Client: Which surface does my 76-residue minibinder cover on its target, a DUF6869 domain-containing protein from Stenotrophomonas?

Target: MMQKELVDTWIRLQKADLDSTEYKRGEWSAVKLNMMCVTEPGTAWEIVIKIFESTSDAWIYENLGAGPLETLLGMHSDFALNAMKSYAELNPEFLEVAAYVWPHSLAPEVAQKFLAIADQSESSSGRRPKMK

Starting binder: MAEEPPPRNRFYEHSSARADAAIEVYRRDGELDEDDVGVVGVTLILRYPRLLEHYDPATGLDEEMVRAMLDEVLAQ

Structure prediction before any mutation:
Amino acid sequence: MMQKELVDTWIRLQKADLDSTEYKRGEWSAVKLNMMCVTEPGTAWEIVIKIFESTSDAWIYENLGAGPLETLLGMHSDFALNAMKSYAELNPEFLEVAAYVWPHSLAPEVAQKFLAIADQSESSSGRRPKMK
Amino acid sequence: MAEEPPPRNRFYEHSSARADAAIEVYRRDGELDEDDVGVVGVTLILRYPRLLEHYDPATGLDEEMVRAMLDEVLAQ
């Protein structure tokens, strides 16, 4: 599968009107990425990172965090926590995406570990402005 | 029940609602639109991860597989 096509289509999908032909034509990308989060978390994580690296658009970051990142954290918690911790140590701006994850959607022990990582990007407020 | 989430996840809001509508049509009429196969299949797996036992990564989500998932979910 060509990762660039998936990344580009997924990004365009978030910007398409929900009732549009464009949304229907691109919906496969959301289905695919969600299935990858479930069945091939390593590859899904690579796609998440490529999406993050391709844009600074806050709407994309919101859909990325509250979408596939949250799915990875729910379905493959240990993998996603370790991957996020390792990446954010070298790329702290990724925590802008993590800020959109809903901790209430996660099992309590997963949410606790997640917040320990996500709160590192600020002076302990747990809320962070977007990095420019 | 749950607070109204902010508009943040287009797949979560839109595709989940569309999948629910398609599931109801299947329950009522036994029909599954081929354009809904992917959305219904992934929605079912996210809700009921055990349905992954029906999933074959070599073929991906197809109509036969998603119908089997639907039949299992809708059975008593």

Consultant: A mostly helical one. The binder's first helix meets target Q14, L18, Y23, E27 and W59, its later helices and loops cover the patch around M35 and V38, and its N-terminal loop reaches W102. All structures and binding outcomes here come from computation, not measurement.

Client: With the starting design as the baseline, does R10W/V42Y compromise recognition of the target?

Consultant: Yes, predicted recognition suffers badly. Binder R10 hydrogen-bonds to the target backbone at Q14 and A16, whereas tryptophan only grazes W59 and N63. The bulkier Y42 keeps target N34 and M35 but loses V31. Either edit could be responsible.

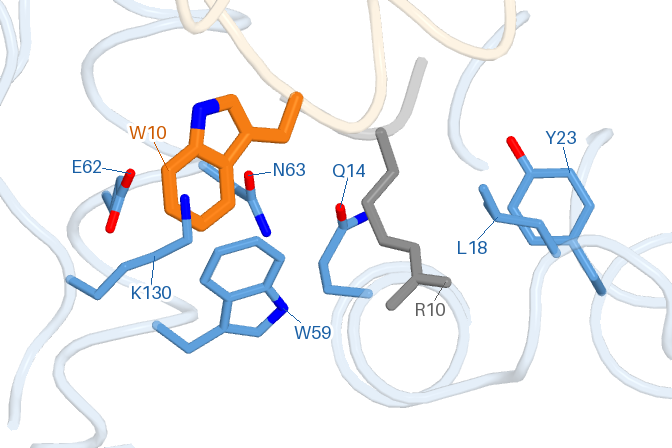
R10W near target Q14, L18, W59 and N63, with the old side chain gray, the new one orange and target residues blue. Only one of the repeated predictions is pictured each time, with dashes for its possible hydrogen bonds; a bond that most other predictions lack is treated as absent in the text.

Client: So if I introduce R18Q/Y55L, does binding go down?

Consultant: Yes, predicted binding drops sharply. Binder R18's salt bridge to target E27 becomes a hydrogen bond from neutral glutamine. L55 retains target M35 but, unlike tyrosine, misses T39. Both charge and reach may matter.

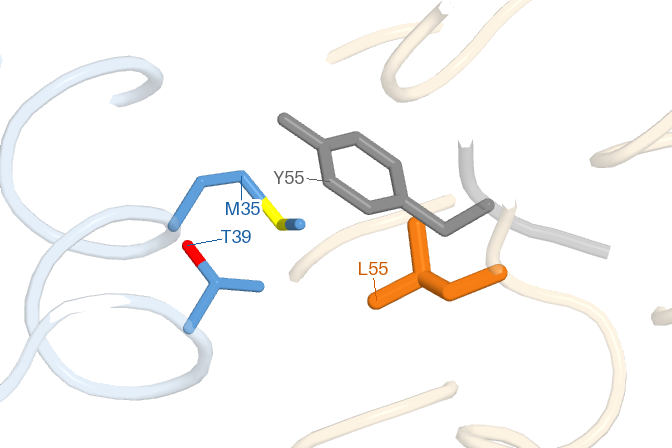
Y55L beside target M35 and T39.

Client: Can you tell me whether binding gets worse or better with F11S/V39A?

Consultant: Worse, the predictions say. Binder F11 rests against target A30 and N34, and V39 against E27. Both smaller replacements only skim the surface, and new hydrogen bonds from binder N9 and Y12 apparently fail to compensate.

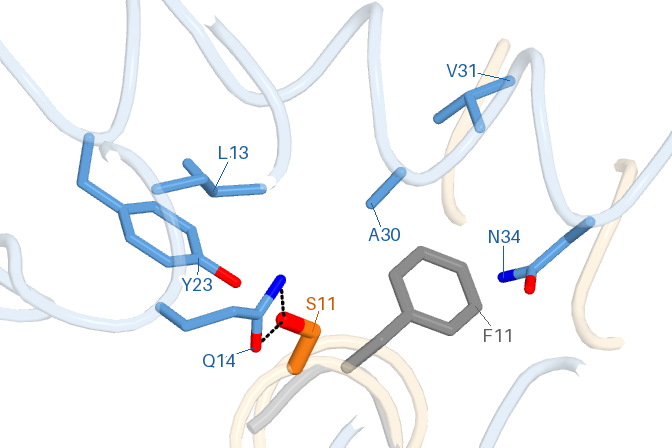
F11S among target L13, Y23, A30 and N34.

Client: Gain, loss or no change from R10E/V42A?

Consultant: A large predicted loss, with a shifted pose. Glutamate cannot donate arginine's hydrogen bonds to the target backbone and keeps only L18. Alanine holds target M35 but gives up valine's contacts with V31 and N34.

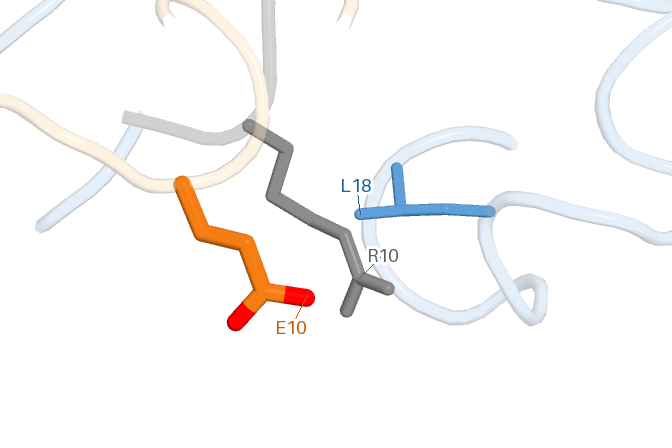
R10E beside target L18, with the old binder laid onto the new pose.

Client: Does P6L/D29T compromise recognition?

Consultant: Yes, modelled recognition weakens. Leucine lies against target W102 as proline does, and binder position 29 has no stable contact either way. Elsewhere, binder S15 loses its hydrogen bond to target E27, which the edited residues' contacts don't explain.

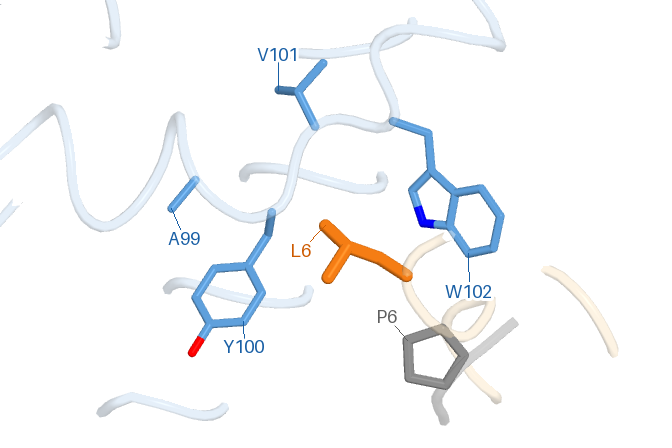
P6L near target Y100 and W102, with the old binder superimposed on the new pose.

Client: If I introduce P5R, does binding go down?

Consultant: No, predicted binding goes up, and P5R enters the baseline. Proline's contact with target W102 disappears, and arginine finds no lasting partner. However, binder P7 now meets target Y100, and binder R8 engages W59 and E62. Removing a rigid proline may let the loop settle differently.

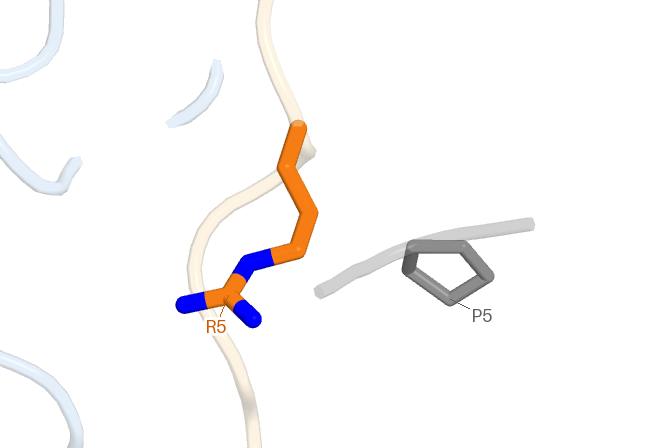
P5R, with the old binder laid onto the new pose and no target residue close enough to draw.

Client: Does binding get worse or better with E4R/F11I?

Consultant: Better, by prediction, so both edits carry forward. The pose shifts: where F11 touches target A30 and V31, the branched isoleucine nestles against L13, Q14 and Y23. Binder Y12 gains a hydrogen bond to target N34. E4 only brushes target P129 and R4 has no stable contact, which points toward position 11, although this trial doesn't isolate it.

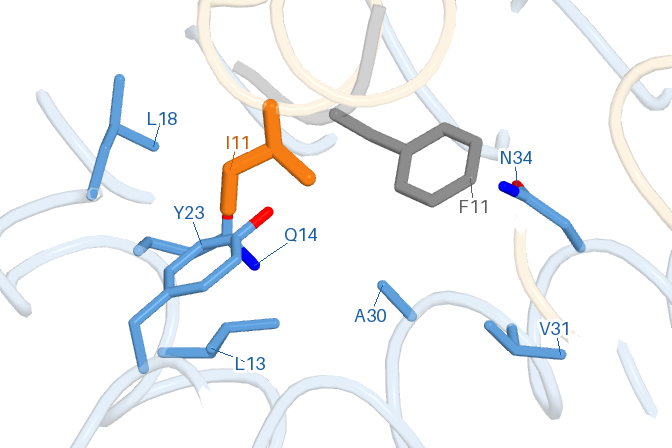
F11I among target L13, Q14, Y23, A30 and V31.

Client: Gain, loss or no change from R10K/I11H?

Consultant: A heavy computed loss. Lysine preserves the charge but loses the bonds to the target backbone at Q14 and A16, suggesting that arginine's forked end matters. Histidine bonds to that backbone at Q14 but loses L13. The pose moves, and binder Y12 leaves target N34.

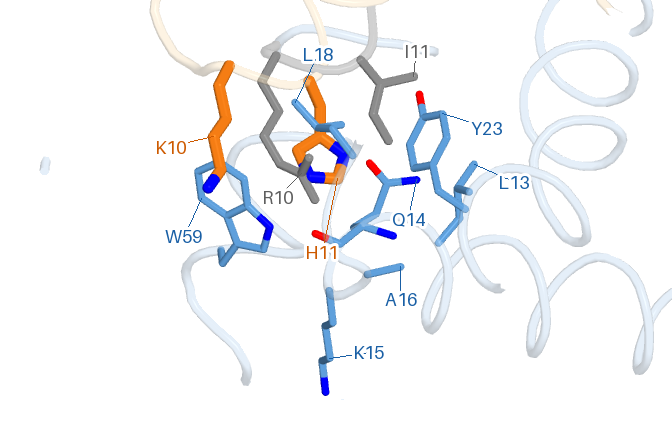
I11H and R10K near target L13, Q14, A16 and W59.

Client: Does P7R/H14A compromise recognition?

Consultant: Yes, recognition is expected to suffer. Binder P7 leans on target E62, while R7 holds nothing consistently. H14's ring spans target L18 and Y23, but alanine reaches only L18. Lost packing at either site could account for it.

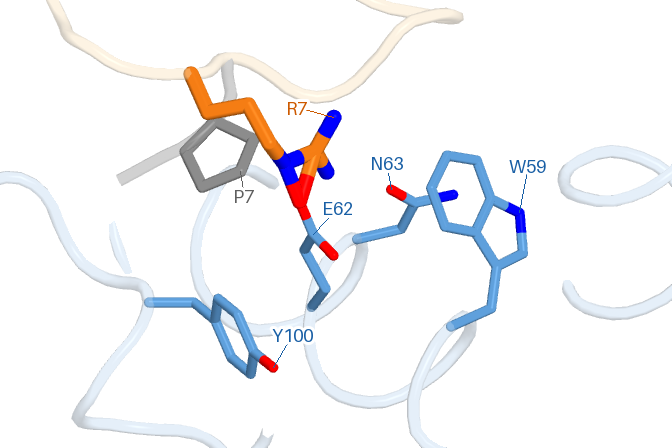
P7R near target W59, E62, N63 and Y100.

Client: So if I introduce I11R/L61R, does binding go down?

Consultant: Yes, modelled binding falls steeply. R11 trades packing against target L13 and Y23 for bonds to the backbone at L13, Q14 and A16. The pose shifts and binder R10 loses its own bonds there, as though the arginines compete. R61 also abandons leucine's hydrophobic contact with target M35.

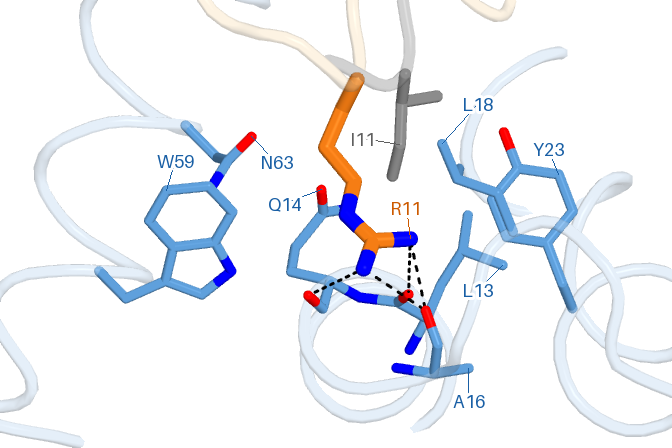
I11R beside target L13, Q14, A16 and L18.

Client: Is binding worse or better with I11L alone?

Consultant: Much worse, as predicted here. Leucine keeps isoleucine's target partners and adds L18, yet the pose shifts, breaking hydrogen bonds from binder N9 and Y12 to target N63 and N34, respectively. These side chains are isomers, so where the chain branches probably affects how the helix sits.

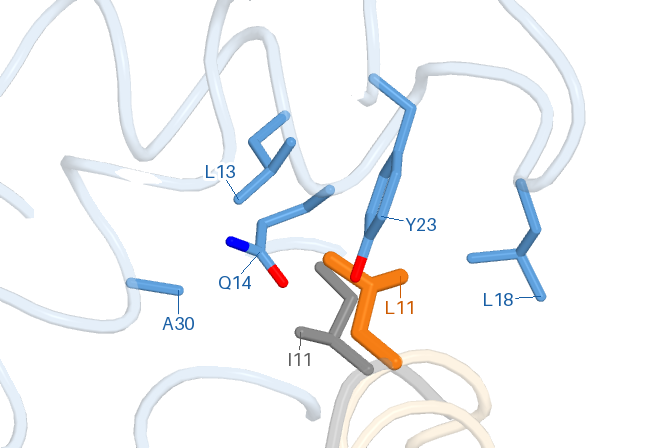
I11L among target L13, Q14, L18 and Y23.

Client: Gain, loss or no change from N9M/L46I?

Consultant: A predicted loss. Methionine's side chain cannot reproduce asparagine's hydrogen bond to the target backbone at N63. I46 keeps target N34 and adds T71. In the altered pose, binder R10 leaves target Q14 and A16 for a salt bridge with E62, apparently a poor exchange.

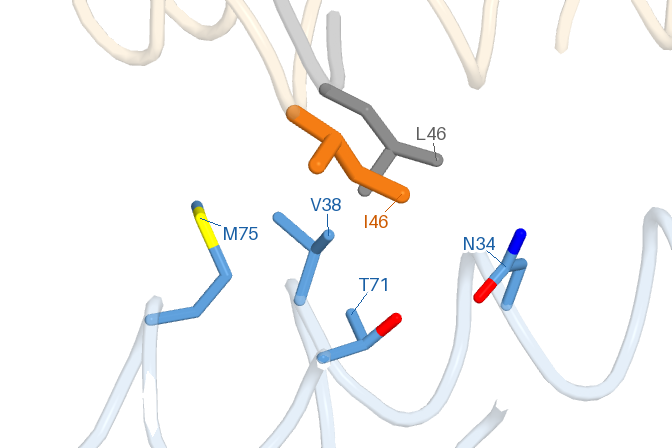
L46I near target N34, V38, T71 and M75.

Client: Does A2T/P6L compromise recognition?

Consultant: No, computed recognition improves, and both edits join the baseline. Binder position 2 has no stable contact before or after, and L6 swaps proline's packing against target Y100 and W102 for a glancing touch on E70. These contacts don't explain the gain. P6L also appears in an earlier losing pair, so its partner edit or the changed baseline may matter.

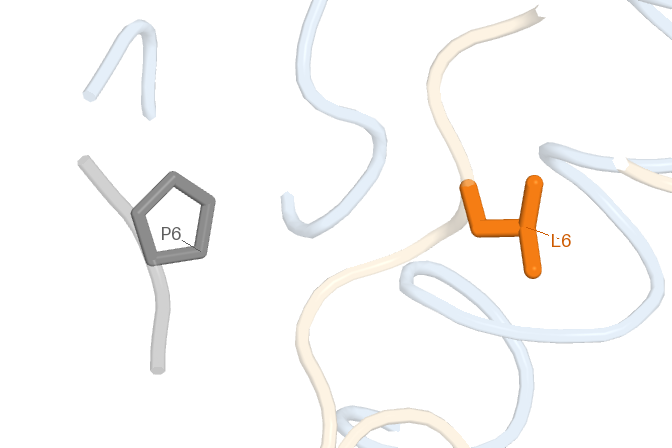
P6L, with the old binder superimposed on the new pose and no target residue near enough to show.

Client: If I introduce R5Y/Y12G, does binding go down?

Consultant: Yes, it is predicted to drop. In this baseline, binder R5 rests against target W102 and S105; tyrosine instead bonds to E70. Binder Y12 hydrogen-bonds to target N34 and T71 and touches G67, all of which glycine forfeits, plausibly the greater cost.

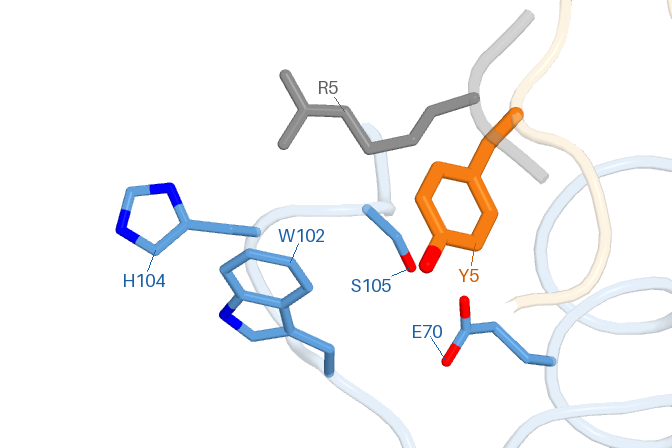
R5Y near target E70, W102 and S105.

Client: Can you tell me whether binding gets worse or better with R4P/Y12E?

Consultant: Worse, going by the predictions. Binder R4 now reaches target M75, a contact proline loses. E12 merely brushes target A66 and G67, without tyrosine's bonds to N34 and T71, so polarity alone seems no substitute for the ring and its hydroxyl.

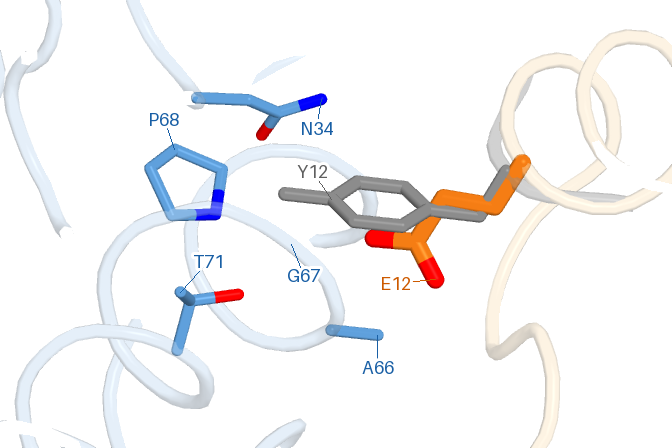
Y12E among target N34, A66, G67 and T71.

Client: Gain, loss or no change from R8Q/R10Y?

Consultant: A modelled loss. Binder R8's packing against target W102 fades to a light touch with glutamine. Y10 retains target L18, W59 and the bond to A16's backbone, but not the bond to Q14's, seemingly only a partial replacement for arginine.

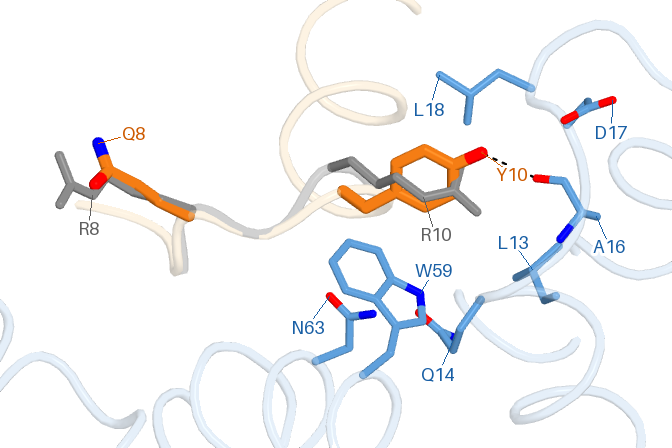
R10Y and R8Q with target Q14, A16, L18 and W59.

Client: Which design comes out best overall?

Consultant: The one carrying A2T/E4R/P5R/P6L/F11I. It is predicted to bind far better than the start, with a confidently modelled interface.

Final binder: MTERRLPRNRIYEHSSARADAAIEVYRRDGELDEDDVGVVGVTLILRYPRLLEHYDPATGLDEEMVRAMLDEVLAQ

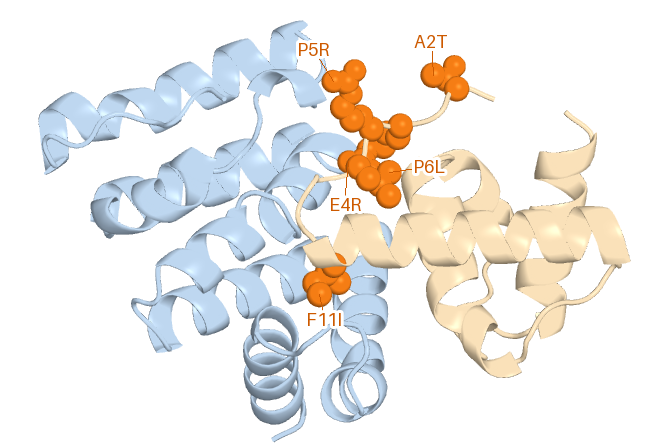
The final complex, with the target pale blue, the binder pale orange and side chains that differ from the start as orange spheres.

Client: What does this target want from a binder?

Consultant: The predictions favor arginine at binder position 10, bonding to the target backbone at Q14 and A16, and isoleucine at 11, fitted against target L13 and Y23. Around these, they favor N9 bonding to the target backbone at N63, Y12 bridging target N34 and T71, H14 covering target L18 and Y23, and R18 pairing with target E27. Hydrophobic binder residues V42, Y55 and L61 suit the patch around target M35. Most of this is inferred from paired edits; only the preferences for isoleucine over leucine at 11 and arginine over proline at 5 are isolated.

The N-terminal loop appears to offer room for change, though its contacts are an unreliable guide. Elsewhere, the predictions argue against shrinking side chains that pack, putting charge on hydrophobic contacts, or assuming that a similar residue will preserve the hydrogen bonds around it.